Mutating a minibinder against a DUF4123 domain-containing protein

Our target is a DUF4123 domain-containing protein from Sphingomonadaceae.

Here is the target sequence, which may be a single domain: MADAPQQWYAIIDCAQDPRLGQLVRSCRAHMCLYKGDLDPQIADVAPYLVVIDPNEPLLATWQEHGKGGNWGLMLLSSLSLEDLQKHFRKFMQAKLPDGTVSLFRFYDPRVFNSFIRSATDEERKPWFKGIRQYSVEAEDGAGHFDYKWKEGKLLMGDQALA

And here is the 66-residue minibinder we start from: GFEEIEKLLRTLAENGLISEEVFKELIDEVRSLENEEEYEKAYQFIIDKFKQVLRNPYIILFLVSQ

Modelled complex:
Amino acid sequence: MADAPQQWYAIIDCAQDPRLGQLVRSCRAHMCLYKGDLDPQIADVAPYLVVIDPNEPLLATWQEHGKGGNWGLMLLSSLSLEDLQKHFRKFMQAKLPDGTVSLFRFYDPRVFNSFIRSATDEERKPWFKGIRQYSVEAEDGAGHFDYKWKEGKLLMGDQALA
Amino acid sequence: GFEEIEKLLRTLAENGLISEEVFKELIDEVRSLENEEEYEKAYQFIIDKFKQVLRNPYIILFLVSQ
Repeated sequence: MADAPQQWYAIIDCAQDPRLGQLVRSCRAHMCLYKGDLDPQIADVAPYLVVIDPNEPLLATWQEHGKGGNWGLMLLSSLSLEDLQKHFRKFMQAKLPDGTVSLFRFYDPRVFNSFIRSATDEERKPWFKGIRQYSVEAEDGAGHFDYKWKEGKLLMGDQALA
Repeated sequence: GFEEIEKLLRTLAENGLISEEVFKELIDEVRSLENEEEYEKAYQFIIDKFKQVLRNPYIILFLVSQ
């Protein structure tokens, strides 16, 4: 399957802005990352995996109104929407040092940037299985970071992180 | 009713949005409710509180028990 086409996806945290629920619903290809039957009010604030289609309003709206709003992440992958849902559902929970399990909101740019930079290479590696790149807005929306995995190292742009 | 709140709380717990300890505590408190008006208020309170907490960037979510 090395020749499967790459396409862009987003993970959108609908809790961050009231317009996001409708924007996600306007995308023809989307899947919720929460499991089970959700109350509609919870579904309106859930994280969704979305196929990016530039002919749909999500990307343009995000670029015009969403900078610094912590709306979500972008990623480049050859995996299907369903395979990506399964992949990301494995990361939705983290076990804390006291043994309790809690929601890991990796799809929040603030969380992802902090985590991926401070993680060990062993912790980073599974995030890139089937995923070529993450593109994540920088703090306050002033730019973005492109994270790639190459030869056992995390790259930001073309540079390995120290 | 109780069944609707139990389903909501179970869904939150299954997704890691509340801990199992918080789930058990809230179930016990909801069992003390006596009528549909109380159930409806508790249900909406849980929803509203949860929406407020989801904007927090950090990993621990819990509902304040009242």

All the structures and binding effects that follow are computed rather than measured, so they may be mistaken.

We begin with Pro57→Gly, in the binder's fourth helix, where the proline rests against the target's Arg110. This variant comes out ahead in the prediction and becomes the incumbent, the design we build on. Gly57 only grazes target Arg105. Meanwhile binder Phe50 loosens against target Ile42, and binder Arg55 lets go of target Gln16. Those losses hardly explain a gain, but perhaps removing the rigid proline ring lets the backbone settle more comfortably.

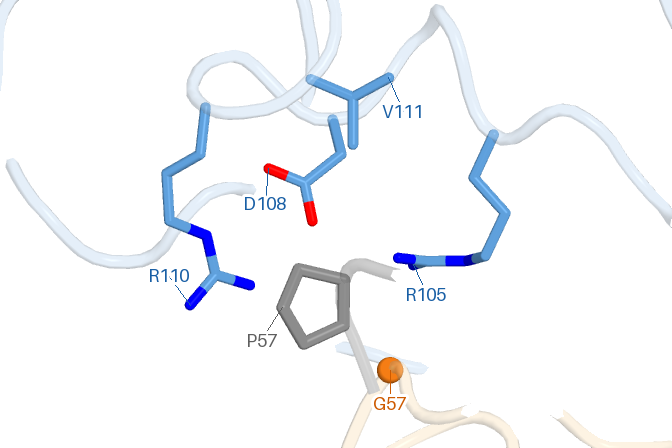
Pro57→Gly near target Arg105 and Arg110, with the old side chain in gray, the new residue in orange and the target's residues in blue. Throughout, dashed lines are the polar contacts of just the one model drawn; the text goes by what most predictions agree on, which may be fewer bonds.

Next comes Asn15→Met, in the first helix. The asparagine lies against the target's Tyr34 and Lys35 and hydrogen-bonds to the Lys35 backbone. Predicted affinity is lower, so we keep the asparagine. The variant has no reliable modelled pose, and we can only infer that a short amide suits this target loop better than a longer, greasy chain.

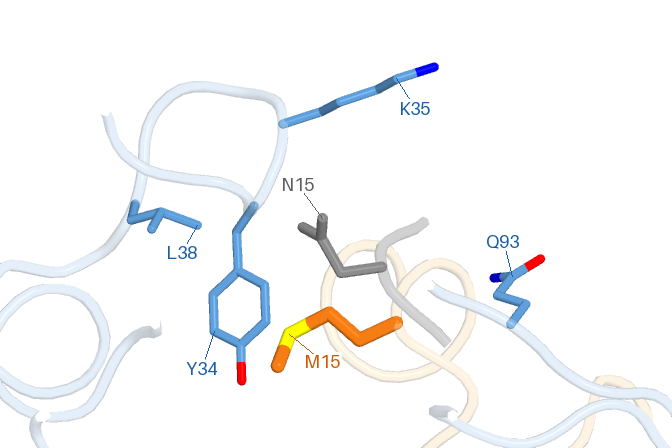
Asn15→Met, with target Tyr34, Lys35, Leu38 and Gln93.

Now take Phe50→Ile, in the third helix, where the incumbent's ring just brushes the target's Ile42. The mutation is predicted to strengthen binding greatly, and the new incumbent carries both Gly57 and Ile50. The isoleucine nestles against Ile42, although binder Leu17 loses its packing with target Leu103, as does binder Arg55 with target Ala15. Both side chains are hydrophobic, so the likely difference is shape: a compact, branched group may fit where a broad ring sits awkwardly.

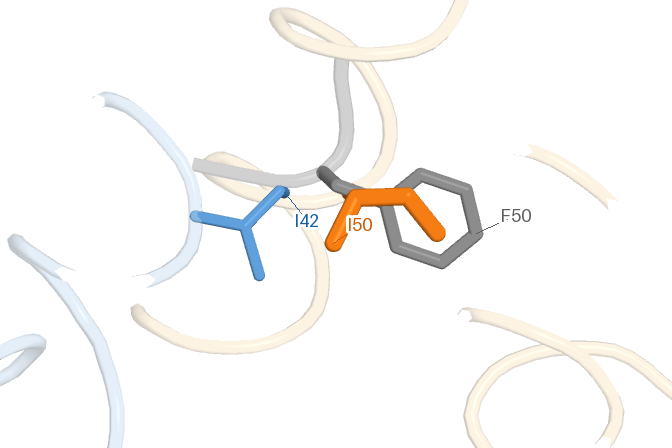
Phe50→Ile beside the target's Ile42.

Asn56→Thr falls in the loop between the binder's third and fourth helices. In the incumbent, this asparagine has no lasting contact with the target. Predicted affinity is about the same, and the incumbent stays. Threonine finds no partner either, which is probably why exchanging these small polar residues matters so little.

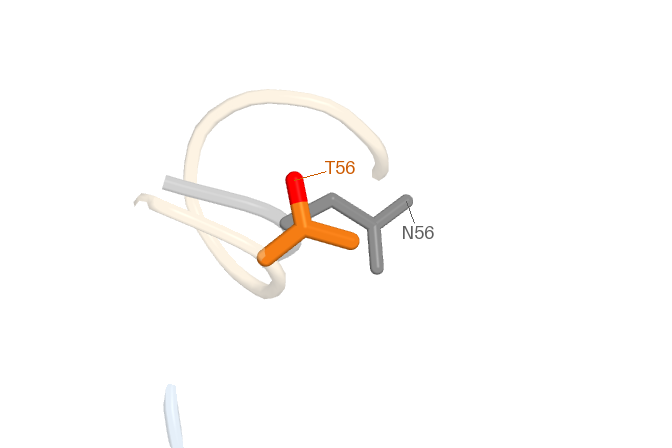
Asn56→Thr, with no target residue near enough to draw.

What about Lys7→Tyr? This first-helix lysine leans on the target's Asp37 and forms a salt bridge with it. The variant comes out level in the prediction and is set aside. Tyrosine still lies against Asp37, but has no charge to pair with it. Apparently the salt bridge is replaceable, as surface ion pairs competing with water often are.

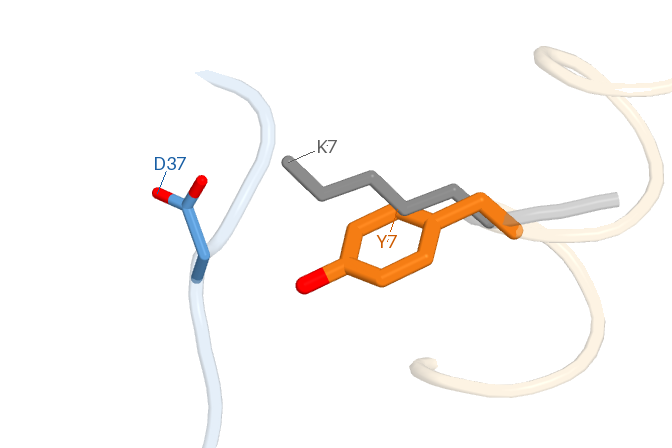
Lys7→Tyr next to the target's Asp37.

With Arg55→Lys we move to the end of the third helix, where the arginine hydrogen-bonds to the backbone of target Gln16. Predicted binding hardly moves, so arginine remains. Lysine keeps the positive charge but only skims the target's Ala15 and Gln16, suggesting that the lost hydrogen bond contributes little.

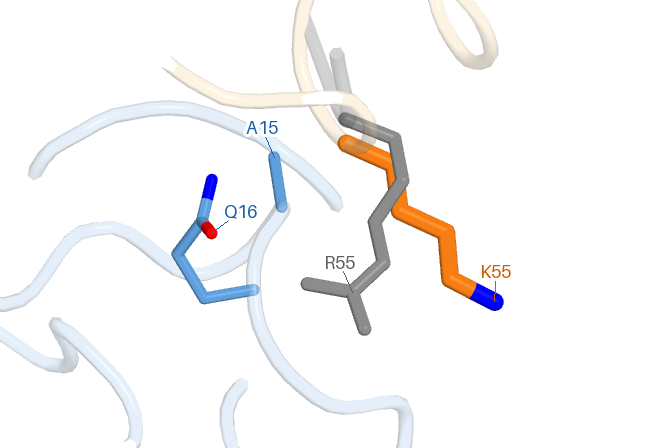
Arg55→Lys, with target Ala15 and Gln16.

In the fourth helix, Ile60→Gln replaces a hydrophobic residue that sits against the target's Arg105. The prediction is essentially a tie, and we keep the incumbent. Glutamine makes no steady contact with the target, so the packing against Arg105 seems dispensable.

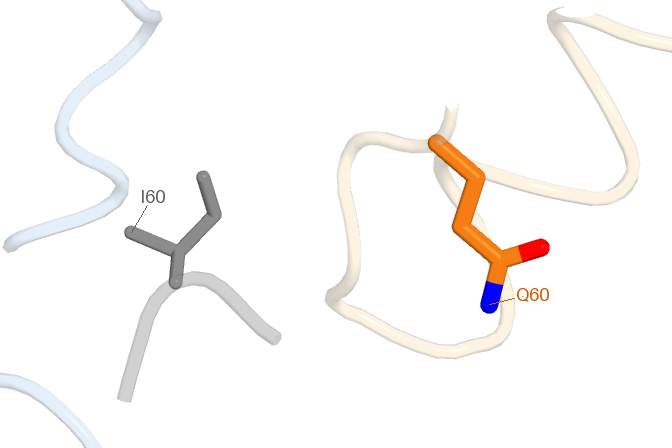
Ile60→Gln, with the old binder laid onto the new pose and no target residue close enough to show.

Back in the first helix, we try Leu12→Gln. The leucine presses against target Ile42, the same residue that binder Ile50 meets. This variant comes out far behind in the prediction and is dropped. Glutamine scarcely reaches Ile42, and the binder shifts. Its Glu14 and Gly16 lose their backbone hydrogen bonds to target Gln93 and Leu103, its Lys7 stops packing against target Asp37, and its Leu54 now meets target Tyr34. A polar amide is probably a poor cover for Ile42, and the disturbance seems to spread from there.

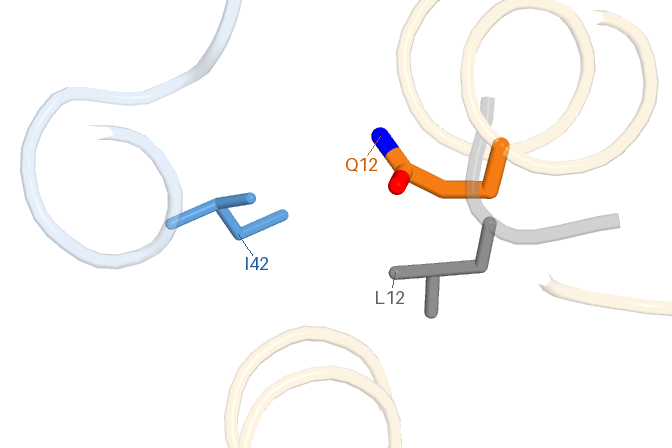
Leu12→Gln alongside the target's Ile42.

Phe62→Glu puts an acid in place of a fourth-helix ring that has no regular partner on the target. There is no real change in predicted affinity, and phenylalanine stays. The glutamate is equally unengaged, so even this drastic change in chemistry appears to pass unnoticed at the interface.

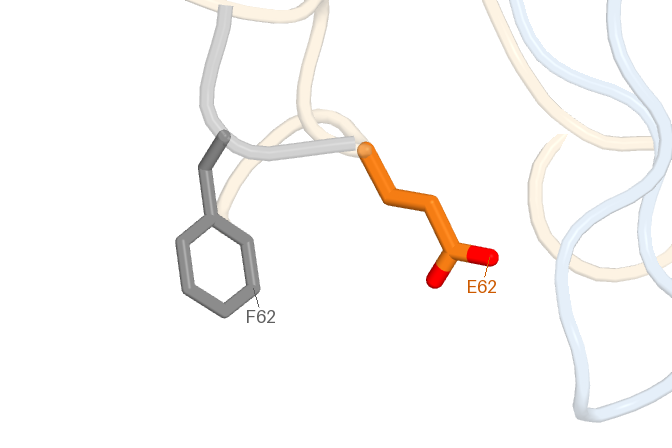
Phe62→Glu, with the old binder superimposed on the new pose and no target residue in drawing range.

One position earlier is Leu61→Glu, where the leucine lightly touches the target's Arg110. The variant draws even with the incumbent in the prediction and is not kept. You might expect a salt bridge to the arginine, but the glutamate forms no persistent contact. An opposite charge nearby does not guarantee a pair.

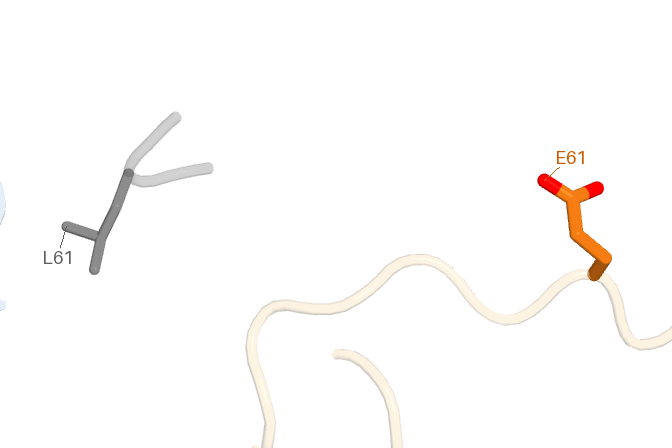
Leu61→Glu, with the old binder overlaid on the new pose and the target too distant to draw.

Ile60→Met returns us to the isoleucine resting on target Arg105, this time with a flexible hydrophobic chain. Predicted binding is much as before, so the incumbent holds. Like glutamine, methionine fails to settle on the target, which again suggests that little depends on this contact.

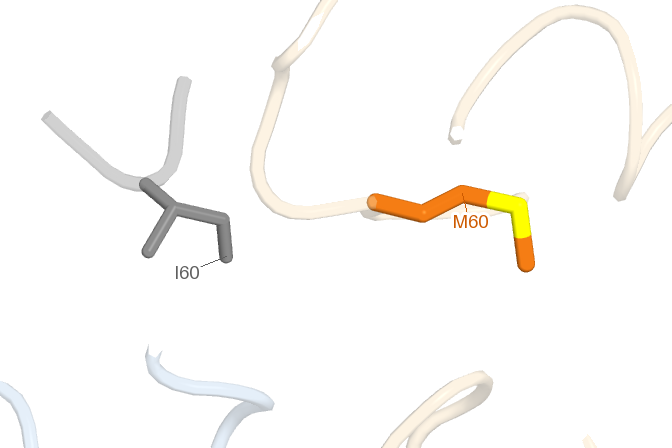
Ile60→Met, with the old binder placed on the new pose and no target residue near enough to appear.

Now consider Leu17→Tyr, in the loop after the first helix, where the leucine lies against the target's Tyr34. Predicted affinity is much lower, and we retain the leucine. No trustworthy pose emerges, so there are no new contacts to interpret. One possibility is that the larger ring and its hydroxyl cannot be accommodated without distorting this binder loop.

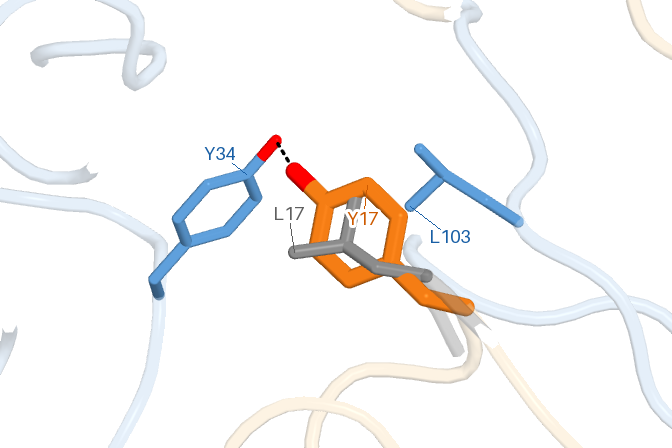
Leu17→Tyr, with the target's Tyr34 and Leu103.

Val64→Leu sits near the binder's C-terminus, where the valine makes no sustained contact with the target. The prediction barely distinguishes the two designs, and valine stays. Leucine has no target partner either, so its extra carbon presumably has nothing to add.

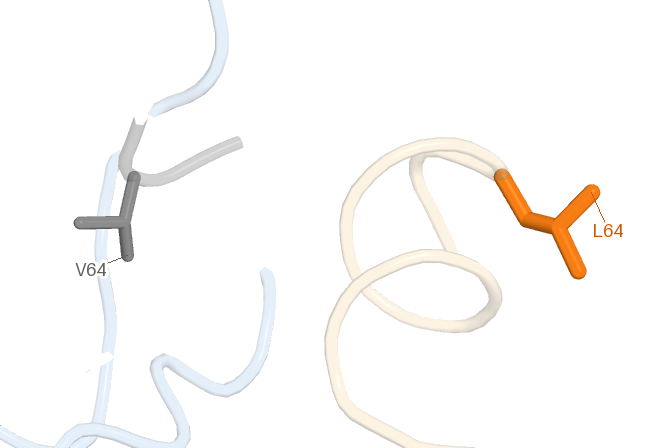
Val64→Leu, with the old binder aligned to the new pose and no target residue close enough to include.

Glu14→Gln removes a charge from the first helix, at a residue whose backbone hydrogen-bonds to target Gln93. This leaves predicted affinity roughly where it was, and the incumbent with it. Glutamine preserves that bond and adds some packing against target Lys35. Because the bond comes from the main chain, either side chain can probably support it.

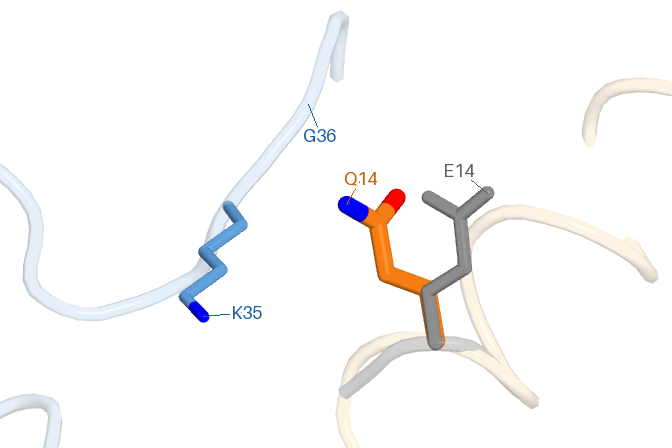
Glu14→Gln near target Lys35 and Gly36.

We turn to Leu54→Phe, in the third helix. In the incumbent, the leucine's backbone hydrogen-bonds to the target's Gln16. The mutation is predicted to weaken binding, so it goes no further. The ring actually packs widely, against target Tyr34, Ile42, Val45, Ala46 and Leu103, while its backbone bonds to target Arg105.

But the pose shifts. Binder Asn15, Gly16 and Val53 gain contacts with target Arg89, Gln93 and Leu103, respectively, while binder Glu14, Gly16 and Lys51 lose their hydrogen bonds to target Gln93, Leu103 and Gln41. Making room for the ring plausibly costs more than the new packing returns.

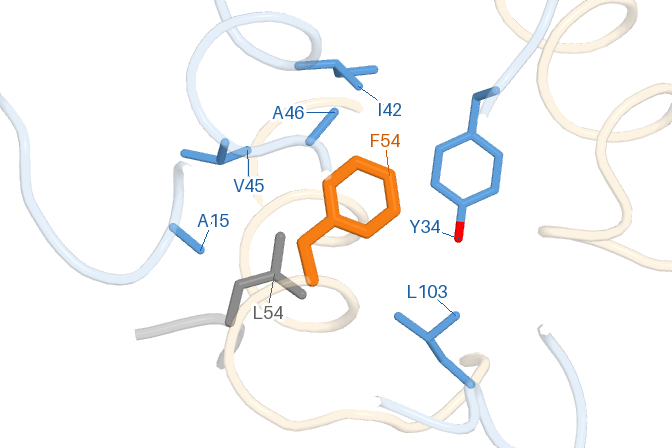
Leu54→Phe among target Tyr34, Ile42, Val45, Ala46 and Leu103.

Asn15→Ile revisits the asparagine that touches target Tyr34 and Lys35 and bonds to the Lys35 backbone. In the prediction this variant falls far behind, and we discard it. Isoleucine contacts target Tyr34 and Leu103, and its backbone bonds to target Gln93, but the link to Lys35 is gone. Binder Leu17 trades target Tyr34 for Leu103, and binder Lys7 and Ile47 lose their packing with target Asp37 and Asp39. As with methionine, a nonpolar side chain seems unable to reproduce the amide's fit.

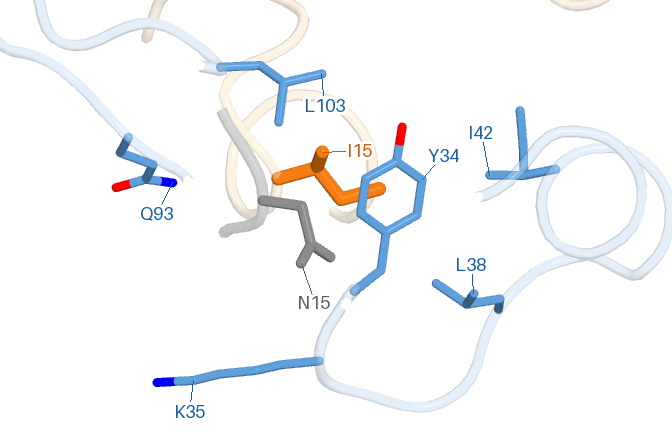
Asn15→Ile, with target residues including Tyr34, Lys35, Gln93 and Leu103.

Leu61→Tyr brings an aromatic ring to the position that glances off target Arg110. It is predicted neither to strengthen nor to weaken binding appreciably, so leucine remains. Tyrosine, like glutamate before it, makes no stable contact, and this position looks peripheral.

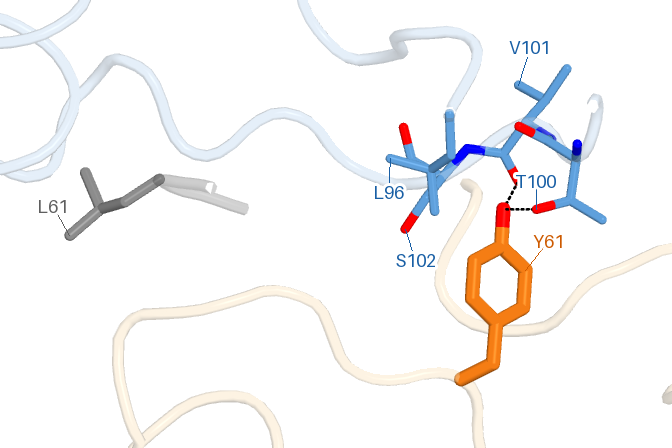
Leu61→Tyr, with the old binder laid over the new pose and target Leu96, Thr100, Val101 and Ser102 drawn.

Ile60→Tyr tries the same ring next door, in place of the isoleucine against target Arg105. Predicted affinity is practically unchanged, and the incumbent stands. Tyrosine packs against target Phe104 instead. Since the variants with no steady contact here fare equally well, neither partner is likely to matter much.

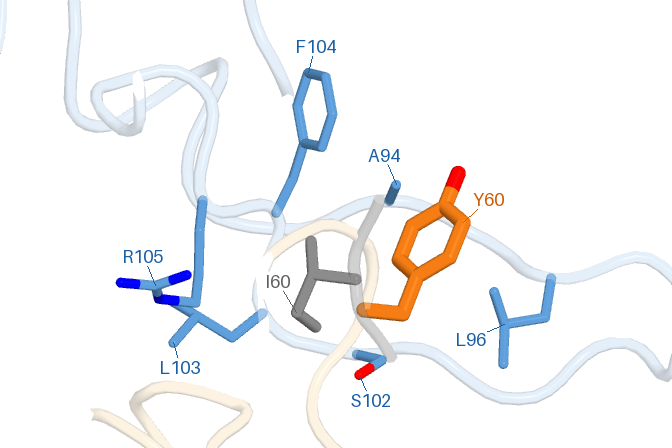
Ile60→Tyr, with target residues including Leu103, Phe104 and Arg105.

Asn15→Lys offers a long, charged chain where the asparagine meets target Tyr34 and hydrogen-bonds to the backbone of target Lys35. The mutation is predicted to weaken binding sharply, and asparagine stays. Lysine does bond to the backbones of target Tyr34 and Lys35. It also lies against target Tyr34 and Leu38, and its own backbone bonds to target Arg89.

Yet the binder moves. Its Lys7 loses both packing and salt bridge with target Asp37, and its Glu14 loses target Gln93, while its Leu54 picks up target Tyr34 and its Gly57 bonds to the backbone of target Leu103. Taken with methionine and isoleucine, this suggests that position 15 needs a hydrogen bond delivered at asparagine's short reach.

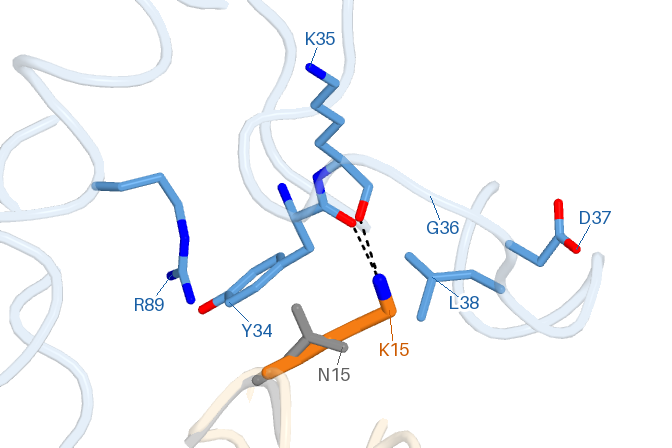
Asn15→Lys, with the old binder set onto the new pose near target Tyr34, Lys35, Asp37, Leu38 and Arg89.

The best design overall therefore carries Phe50→Ile and Pro57→Gly, and it comes out far ahead of the starting design in the prediction, with a confidently modelled interface.

Here is its sequence: GFEEIEKLLRTLAENGLISEEVFKELIDEVRSLENEEEYEKAYQFIIDKIKQVLRNGYIILFLVSQ

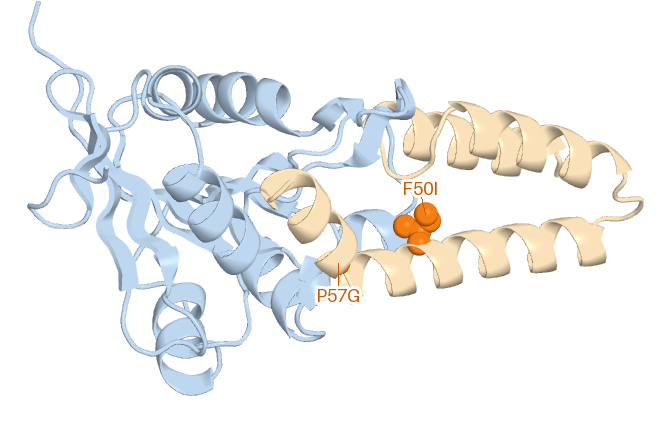
The whole final complex, with the target in pale blue, the binder in pale orange and the side chains that differ from the start as orange spheres.

So what does this target want from a binder? The predictions favor aliphatic side chains against its Ile42, with leucine at binder position 12 and isoleucine at 50. At the target's Tyr34 and Lys35, they favor the short amide of binder Asn15, with binder Leu17 alongside. They also favor glycine over proline at binder position 57.

In the preferred pose, the backbones of binder Glu14 and Gly16 bond to target Gln93 and Leu103. Binder Tyr43, Gln44, Ile47 and Lys51 supply hydrogen bonds and packing across target Asp39, Gln41 and Val45, although no variant tests those residues. The substitutions tried at binder positions 7, 14, 55, 56, 60, 61, 62 and 64 make little predicted difference.

What the predictions advise against in the binder is a polar residue such as glutamine at 12, a longer or nonpolar replacement at 15, and aromatic bulk at 17, 50 or 54. They favor modestly sized side chains that fit the target while leaving the pose and its backbone hydrogen bonds in place.